Biochemist: The target is a DUF5655 domain-containing protein: MERGYQSRPEPVGLLPLYNCLTFVLMEGIISFGNKRTYNDFKKQIAPEILPLFDSLRNFCFALGENVIEDVRMHRIVFCKSMTFRWFADLEPQKDSILIKIQMGRKLPQKTIQILSGKSLDELKSELQKAYSMIH

The starting minibinder is: SEEQELEEALYDITQFIYDDMLDDVEYLMKKGGVDPAILQAAYNSILAGKQEHRRRFLERQAQQ

The two are predicted to dock like this:
């Protein structure tokens, strides 16, 4: 034992996390070559909200040259390069887009639902703020 | 410090993994063909793990 007062290392939380992390890293090495494309992803987006989704996606890319998208199964997350932490998470729904915004690890997420026809000014301001704050 | 940077990187990666698993379960819920009770139990378990992982991270940060 490397510690004289050995308490259980966080065994329950660490054991499931450790097993999960190992599995995903091994599958991630293989799966990182398996890219989802936006062209395929957008097929699930209702035609009524696709222009709104494209507009928001383009806005996120415009925030900075280091913005990358991670196309997931049901959402697209936007990151700054070289981090797993997203600042924007865009999930298309039947008639709206659900947007989650992260400002930092210690701050709660913001969730905004946006409908077609609504002003985007406040949402864009929040996205810009999140891009600036996340590191 | 290198230790703080490592802890933050591990937090980011672990939360990403939890989000990926939740995304997979949500896909199966929408697709159908799997017992909804099984999927809900999996979802709840993964979400609880994600929340506990974040709670522990915040607790360690507050001890600074």
């Amino acid at each position: 034992m490397e510690r004289g007062y050995q308490s259980r290392p966080e065994p329950v939380g660490l054991l499931p996390l450790y097993n999960c992390l190992t599995f995903v890293l091994m599958e991630g090495i293989i799966s990182f070559g398996n890219k989802r494309t936006y062209n395929d992803f957008k097929k699930q987006i209702a035609p009524e909200i696709l222009p709104l989704f494209d507009s928001l996606r383009n806005f996120c890319f415009a925030l900075g040259e280091n913005v990358i998208e991670d196309v997931r199964m049901h959402r697209i997350v936007f990151c700054k390069s070289m981090t797993f932490r997203w600042f924007a998470d865009l999930e298309p729904q039947k008639d709206s887009i659900l947007i989650k915004i992260q400002m930092g690890r210690k701050l709660p997420q913001k969730t905004i639902q946006i409908l077609s026809g609504k002003s985007l000014d406040e949402l864009k301001s929040e996205l810009q703020k999140a891009y600036s704050m996340i590191h | 410090s290198e230790e703080q940077e490592l802890e933050e990187a591990l937090y980011d990666i672990t939360q990403f993994i939890y989000d990926d698993m939740l995304d997979d379960v949500e896909y199966l819920m929408k697709k159908g063909g799997v017992d909804p009770a099984i999927l809900q139990a999996a979802y709840n378990s993964i979400l609880a793990g994600k929340q506990e992982h974040r709670r522990r991270f915040l607790e360690r940060q507050a001890q600074q």

Structural biologist: All structures and binding changes here are computed predictions, not measurements.

Biochemist: What does I13L/R54E/R60D do to the binder?

Structural biologist: In helix 1, I13 rests against target F84. In helix 2, R54 hydrogen-bonds to the target backbone at R105 and L107, while R60 has no stable partner. The mutant is inferior by the score, with no reliable pose. Glutamate cannot donate arginine's hydrogen bonds, which may contribute.

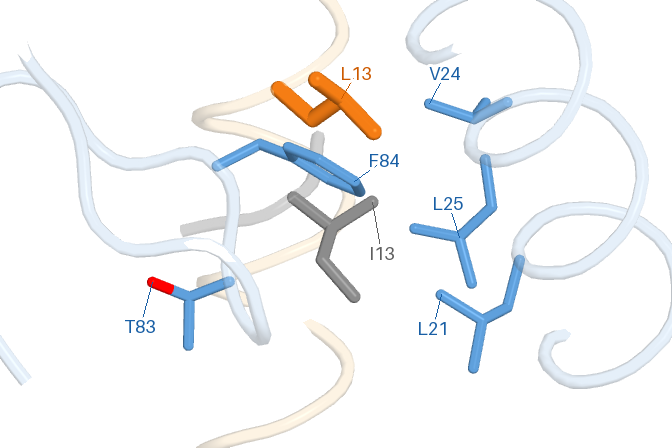
I13L near target L21 and F84, with the old side chain gray, the new orange and target residues blue. Throughout, dashed lines are the polar contacts of just the one model drawn; the text follows the consensus of the predictions, so the two can differ.

Biochemist: And R56K/L58P?

Structural biologist: Both lie in helix 2, where R56 lacks a steady contact and L58 touches target K106. The modelled interface deteriorates sharply. The pose is uncertain, but proline probably disrupts the helix.

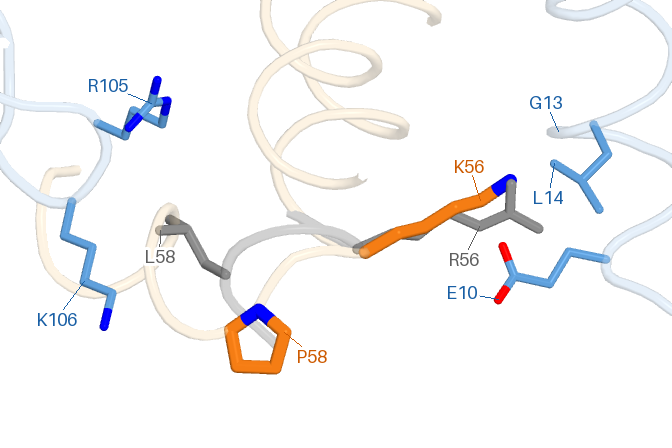
R56K/L58P overlaid on the earlier pose, near target R105 and K106.

Biochemist: How about E26S/K50H/R54V?

Structural biologist: E26 in helix 1 pairs with target R75, K50 in helix 2 is unengaged, and R54 holds the target backbone. Binding is predicted to diminish. No dependable pose emerges, though the shorter side chains would presumably forfeit both polar anchors.

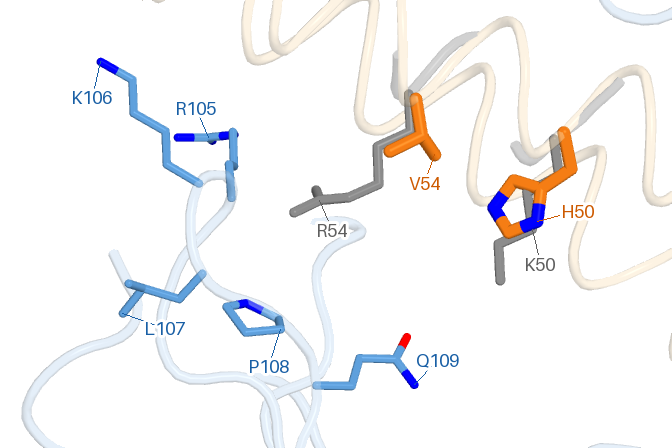
K50H/R54V on the earlier pose, beside target R105 and L107.

Biochemist: What happens with E8Q/I17W/D19W?

Structural biologist: Along helix 1, E8 forms a salt bridge with target R105, I17 has no regular partner, and D19 makes a backbone hydrogen bond with target R72. This is a predicted loss, with placement unresolved. Lost negative charge or added bulk could be responsible.

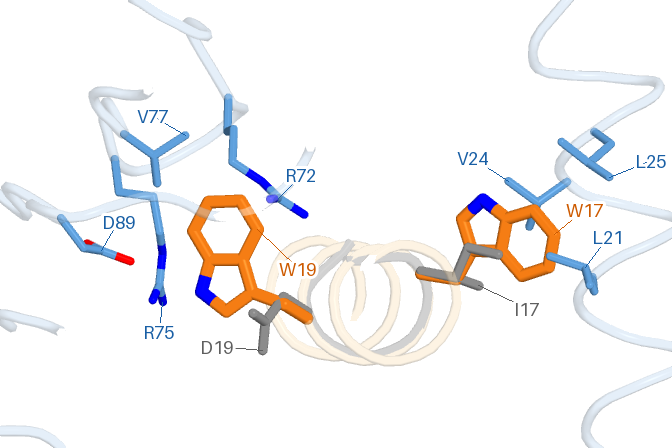
I17W/D19W on the earlier pose, with target L25 and R72.

Biochemist: And I13S/D19P/L58V?

Structural biologist: The original residues meet target F84, R72 and K106, respectively. The mutant is predicted to bind more weakly. Without a trustworthy pose, I can only suspect reduced hydrophobic packing and a proline distorting helix 1.

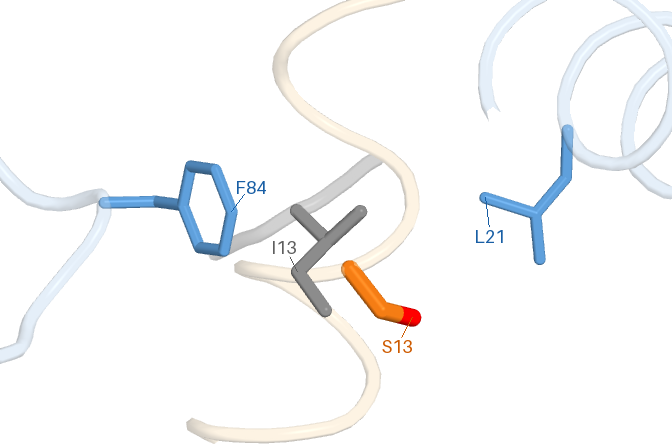
I13S on the earlier pose, near target L21 and F84.

Biochemist: What of D19S/D20Y/F57I?

Structural biologist: D19 bonds to target R72, its neighbour D20 grazes that arginine, and F57 in helix 2 lies against target R105. The predicted loss is large. The arrangement is uncertain, but removing the ring against the arginine may matter.

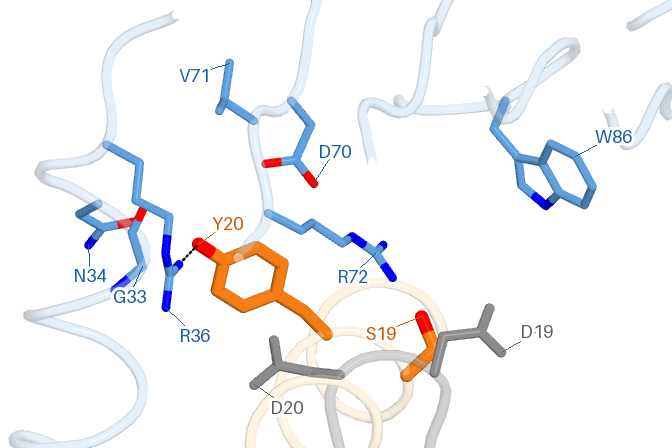
D19S/D20Y with target D70, R72 and W86.

Biochemist: How does Y11D/D19N/Q61D fare?

Structural biologist: Besides D19's bond, this involves Y11 in helix 1, against target R105, and Q61 in helix 2, against target K106. It is far inferior by the score and cannot be placed reliably. Aspartates may complement those charges yet be too short to replace the packing.

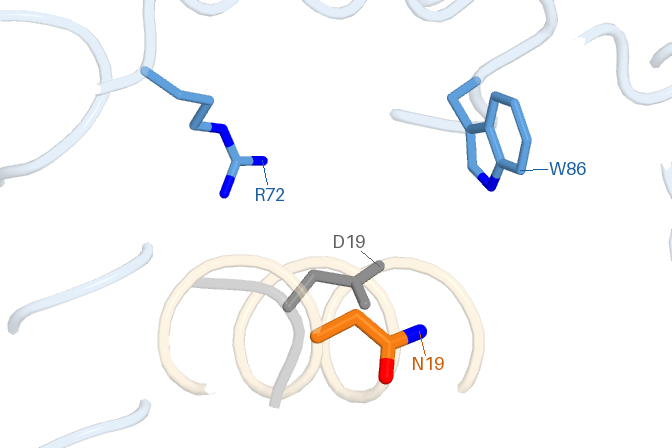
D19N beside target R72 and W86.

Biochemist: And I13L/D20W?

Structural biologist: I13 touches target F84, and D20 only brushes target R72. Predicted binding is about unchanged, so the start remains the incumbent. Leucine keeps its contact, while tryptophan lies against target F32, R36, D70 and R72, hydrogen-bonding to D70. The binder shifts, bringing I17 onto target L25 but losing D19's bond, so the changes may cancel.

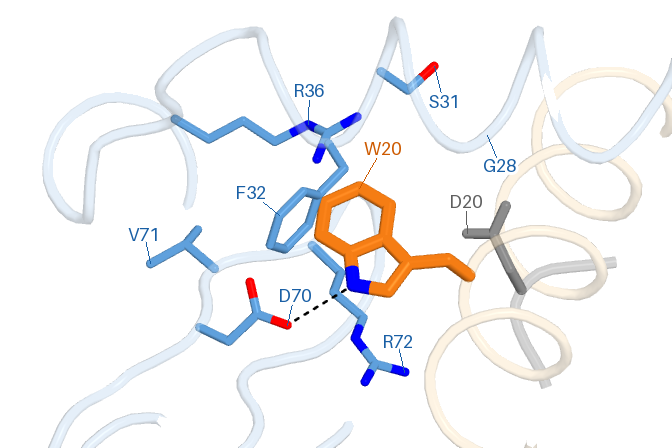
D20W among target F32, R36, D70 and R72.

Biochemist: What about F16R/I17E?

Structural biologist: In helix 1, F16 leans on target F84, and I17 has no lasting contact. The score is essentially level. In a different pose, R16 pairs with target D70, bonds to target F84's backbone and touches target W86. E17 meets target F32 and pairs with target R72, but repulsion from nearby D70 may offset this.

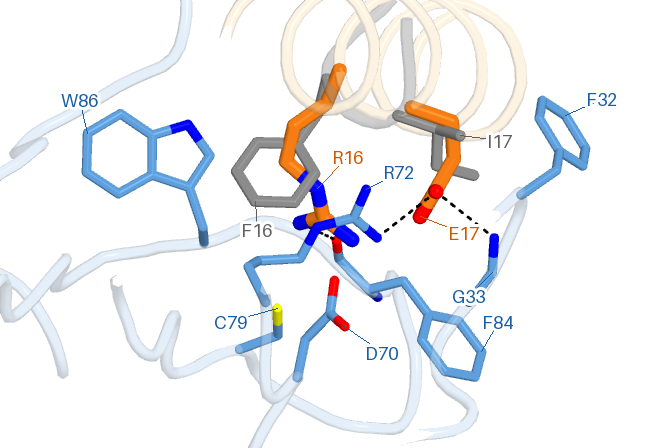
F16R/I17E near target D70, R72 and W86, with the old binder laid onto the new pose.

Biochemist: And A9M/D19E/D24S?

Structural biologist: In helix 1, A9 is unengaged, D19 has its backbone bond, and D24 skims target M73. The modelled interface improves, making this the incumbent. In a shifted pose, E19 forms a salt bridge with target R72 and a hydrogen bond with target W86, while M9 and S24 lack steady contacts. Glutamate's extra reach is a plausible reason, though no substitution is isolated.

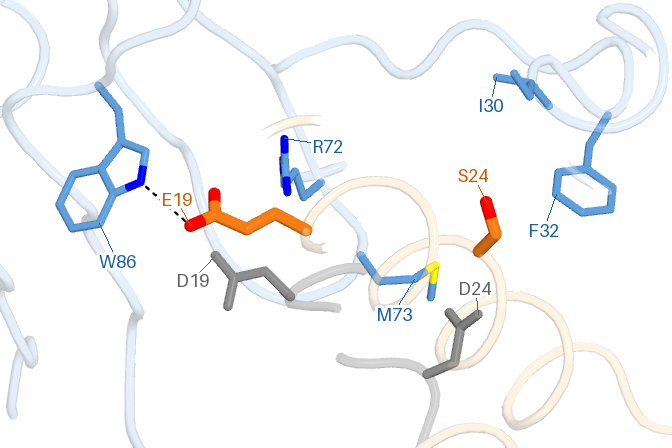
D19E/D24S with target R72, M73 and W86.

Biochemist: What does I13M/D20R do on that background?

Structural biologist: I13 contacts target F84, and D20 now has no stable partner. The pair is predicted to boost binding greatly and is carried forward. Methionine retains the contact, and R20 pairs with target D70 despite the like charge of target R72 nearby. As the binder shifts, F16 gains packing with target T83 and E19 with target R72, while D12 loses its packing with target R85. The new salt bridge may help, but methionine could contribute too.

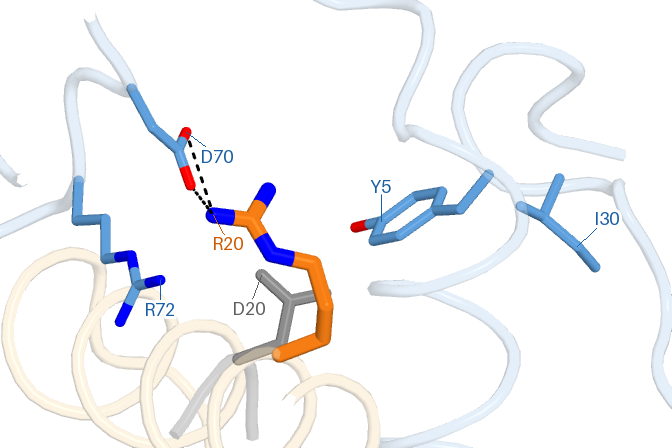
D20R beside target D70 and R72.

Biochemist: How about I38M/A42I?

Structural biologist: In helix 2, I38 is unengaged and A42 just reaches target L21. Predicted binding is much weaker. M38 meets target L17, and I42 meets target C20 and L21. However, the binder moves: E19 and D23 lose packing with target R72, and D23 trades target R36 for R75. Added bulk may displace the polar contacts.

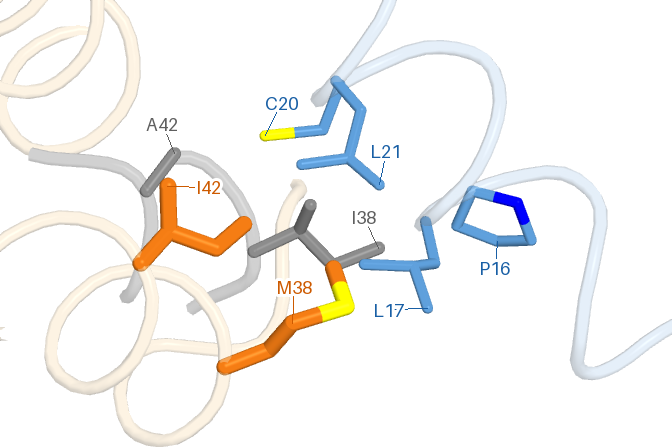
I38M/A42I near target L17, C20 and L21.

Biochemist: And A42F/I46L/L58E?

Structural biologist: Along helix 2, A42 grazes target L21, I46 rests on it, and L58 touches target K106. The modelled interface deteriorates badly. F42 covers target C20, L21 and V24, but L46 and E58 disengage. R54 loses both backbone bonds, and E19 its bond to target W86. The ring may lever the helix out of position.

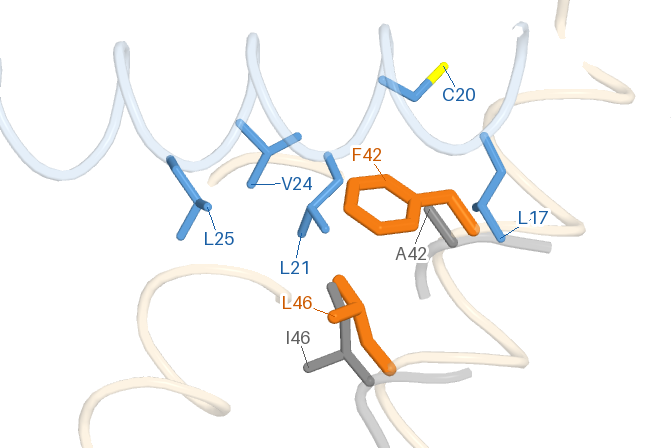
A42F/I46L with target C20, L21 and V24.

Biochemist: What comes of E19R/R20N/L58F?

Structural biologist: E19 holds target R72 and W86, R20 pairs with target D70, and L58 meets target K106. A large predicted loss follows. R19 pairs with target D89 but approaches the positive target R75, N20 bonds to target S31 and R72, and F58 touches target R105 and K106. These apparently cannot replace the original salt bridges.

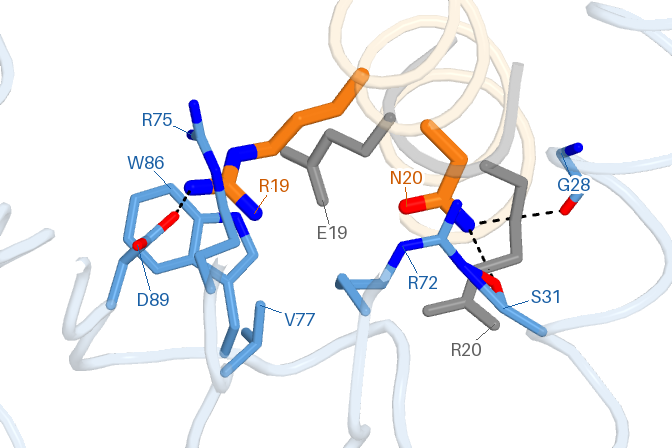
E19R/R20N among target S31, R72, R75 and D89.

Biochemist: And E8R/M13S?

Structural biologist: E8 pairs with target R105, and M13 lies on target F84. This mutant is far inferior by the score, with no credible pose. Charge repulsion and lost hydrophobic contact are both plausible causes.

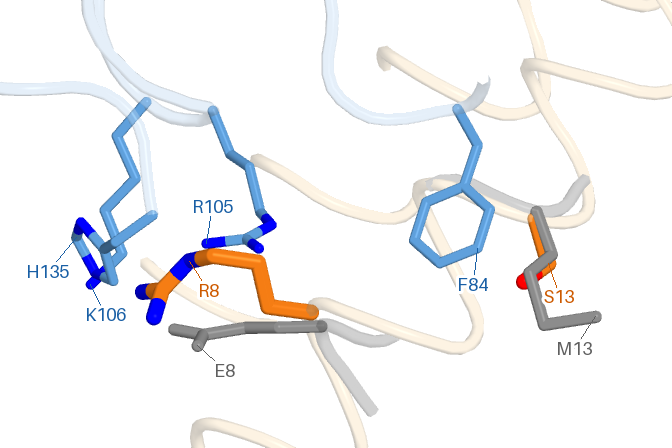
E8R/M13S on the earlier pose, near target F84 and R105.

Biochemist: What about E19Y/D23Q/A42L?

Structural biologist: E19 engages target R72 and W86, and A42 skims target L21. D23, in helix 1, pairs with target R36, touches target R72 and bonds to target M73's backbone. Binding is predicted to diminish greatly. In a shifted pose, Y19 meets target V77, W86 and D89, Q23 bonds to target R72 and D89, and L42 makes only glancing contact. Neutral hydrogen bonds may substitute poorly for salt bridges on this arginine-rich surface.

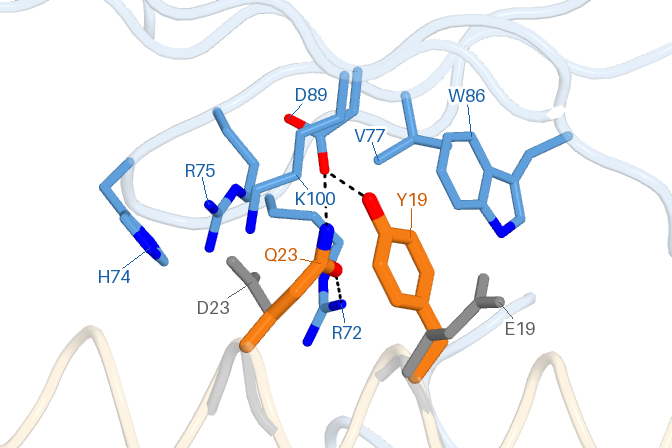
E19Y/D23Q near target R72, W86 and D89, with the old binder laid onto the new pose.

Biochemist: Which design is best overall?

Structural biologist: The one carrying A9M/I13M/D19E/D20R/D24S. It has a confidently modelled interface and is predicted to bind far more tightly than the start: SEEQELEEMLYDMTQFIYERMLDSVEYLMKKGGVDPAILQAAYNSILAGKQEHRRRFLERQAQQ

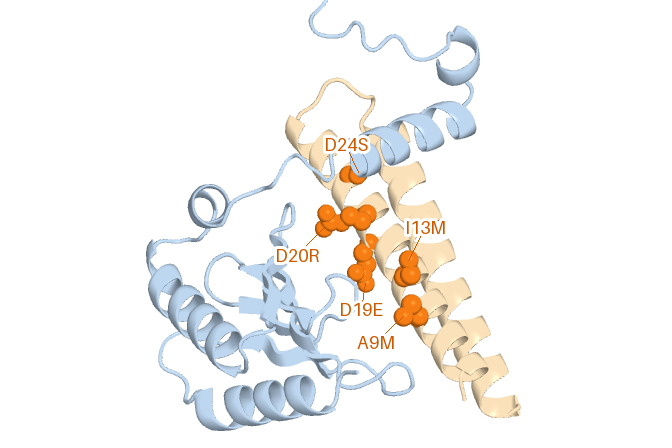
The final complex, with the target pale blue, the binder pale orange and side chains that differ from the start as orange spheres.

Biochemist: So what does this target want from a binder?

Structural biologist: The predictions favor acidic side chains along helix 1 facing the target's arginines: E8 and D12 with target R105, E19 with target R72, D23 with target R36, and E26 with target R75. Among them, a positive R20 complements target D70. Hydrophobic M13 and F16 cover target F84, while M21, L28 and I46 meet target L25, V24 and L21. Aromatic Y11 and F57 lie against target R105, L58 and Q61 meet target K106, and R54 donates hydrogen bonds to that loop's backbone.

The predictions disfavor helical prolines, removal of those charged anchors, serine at binder position 13 and extra bulk around binder position 42. Because the substitutions come in groups, each preference is an inference, but new contacts appear to offer little when they displace the existing ones.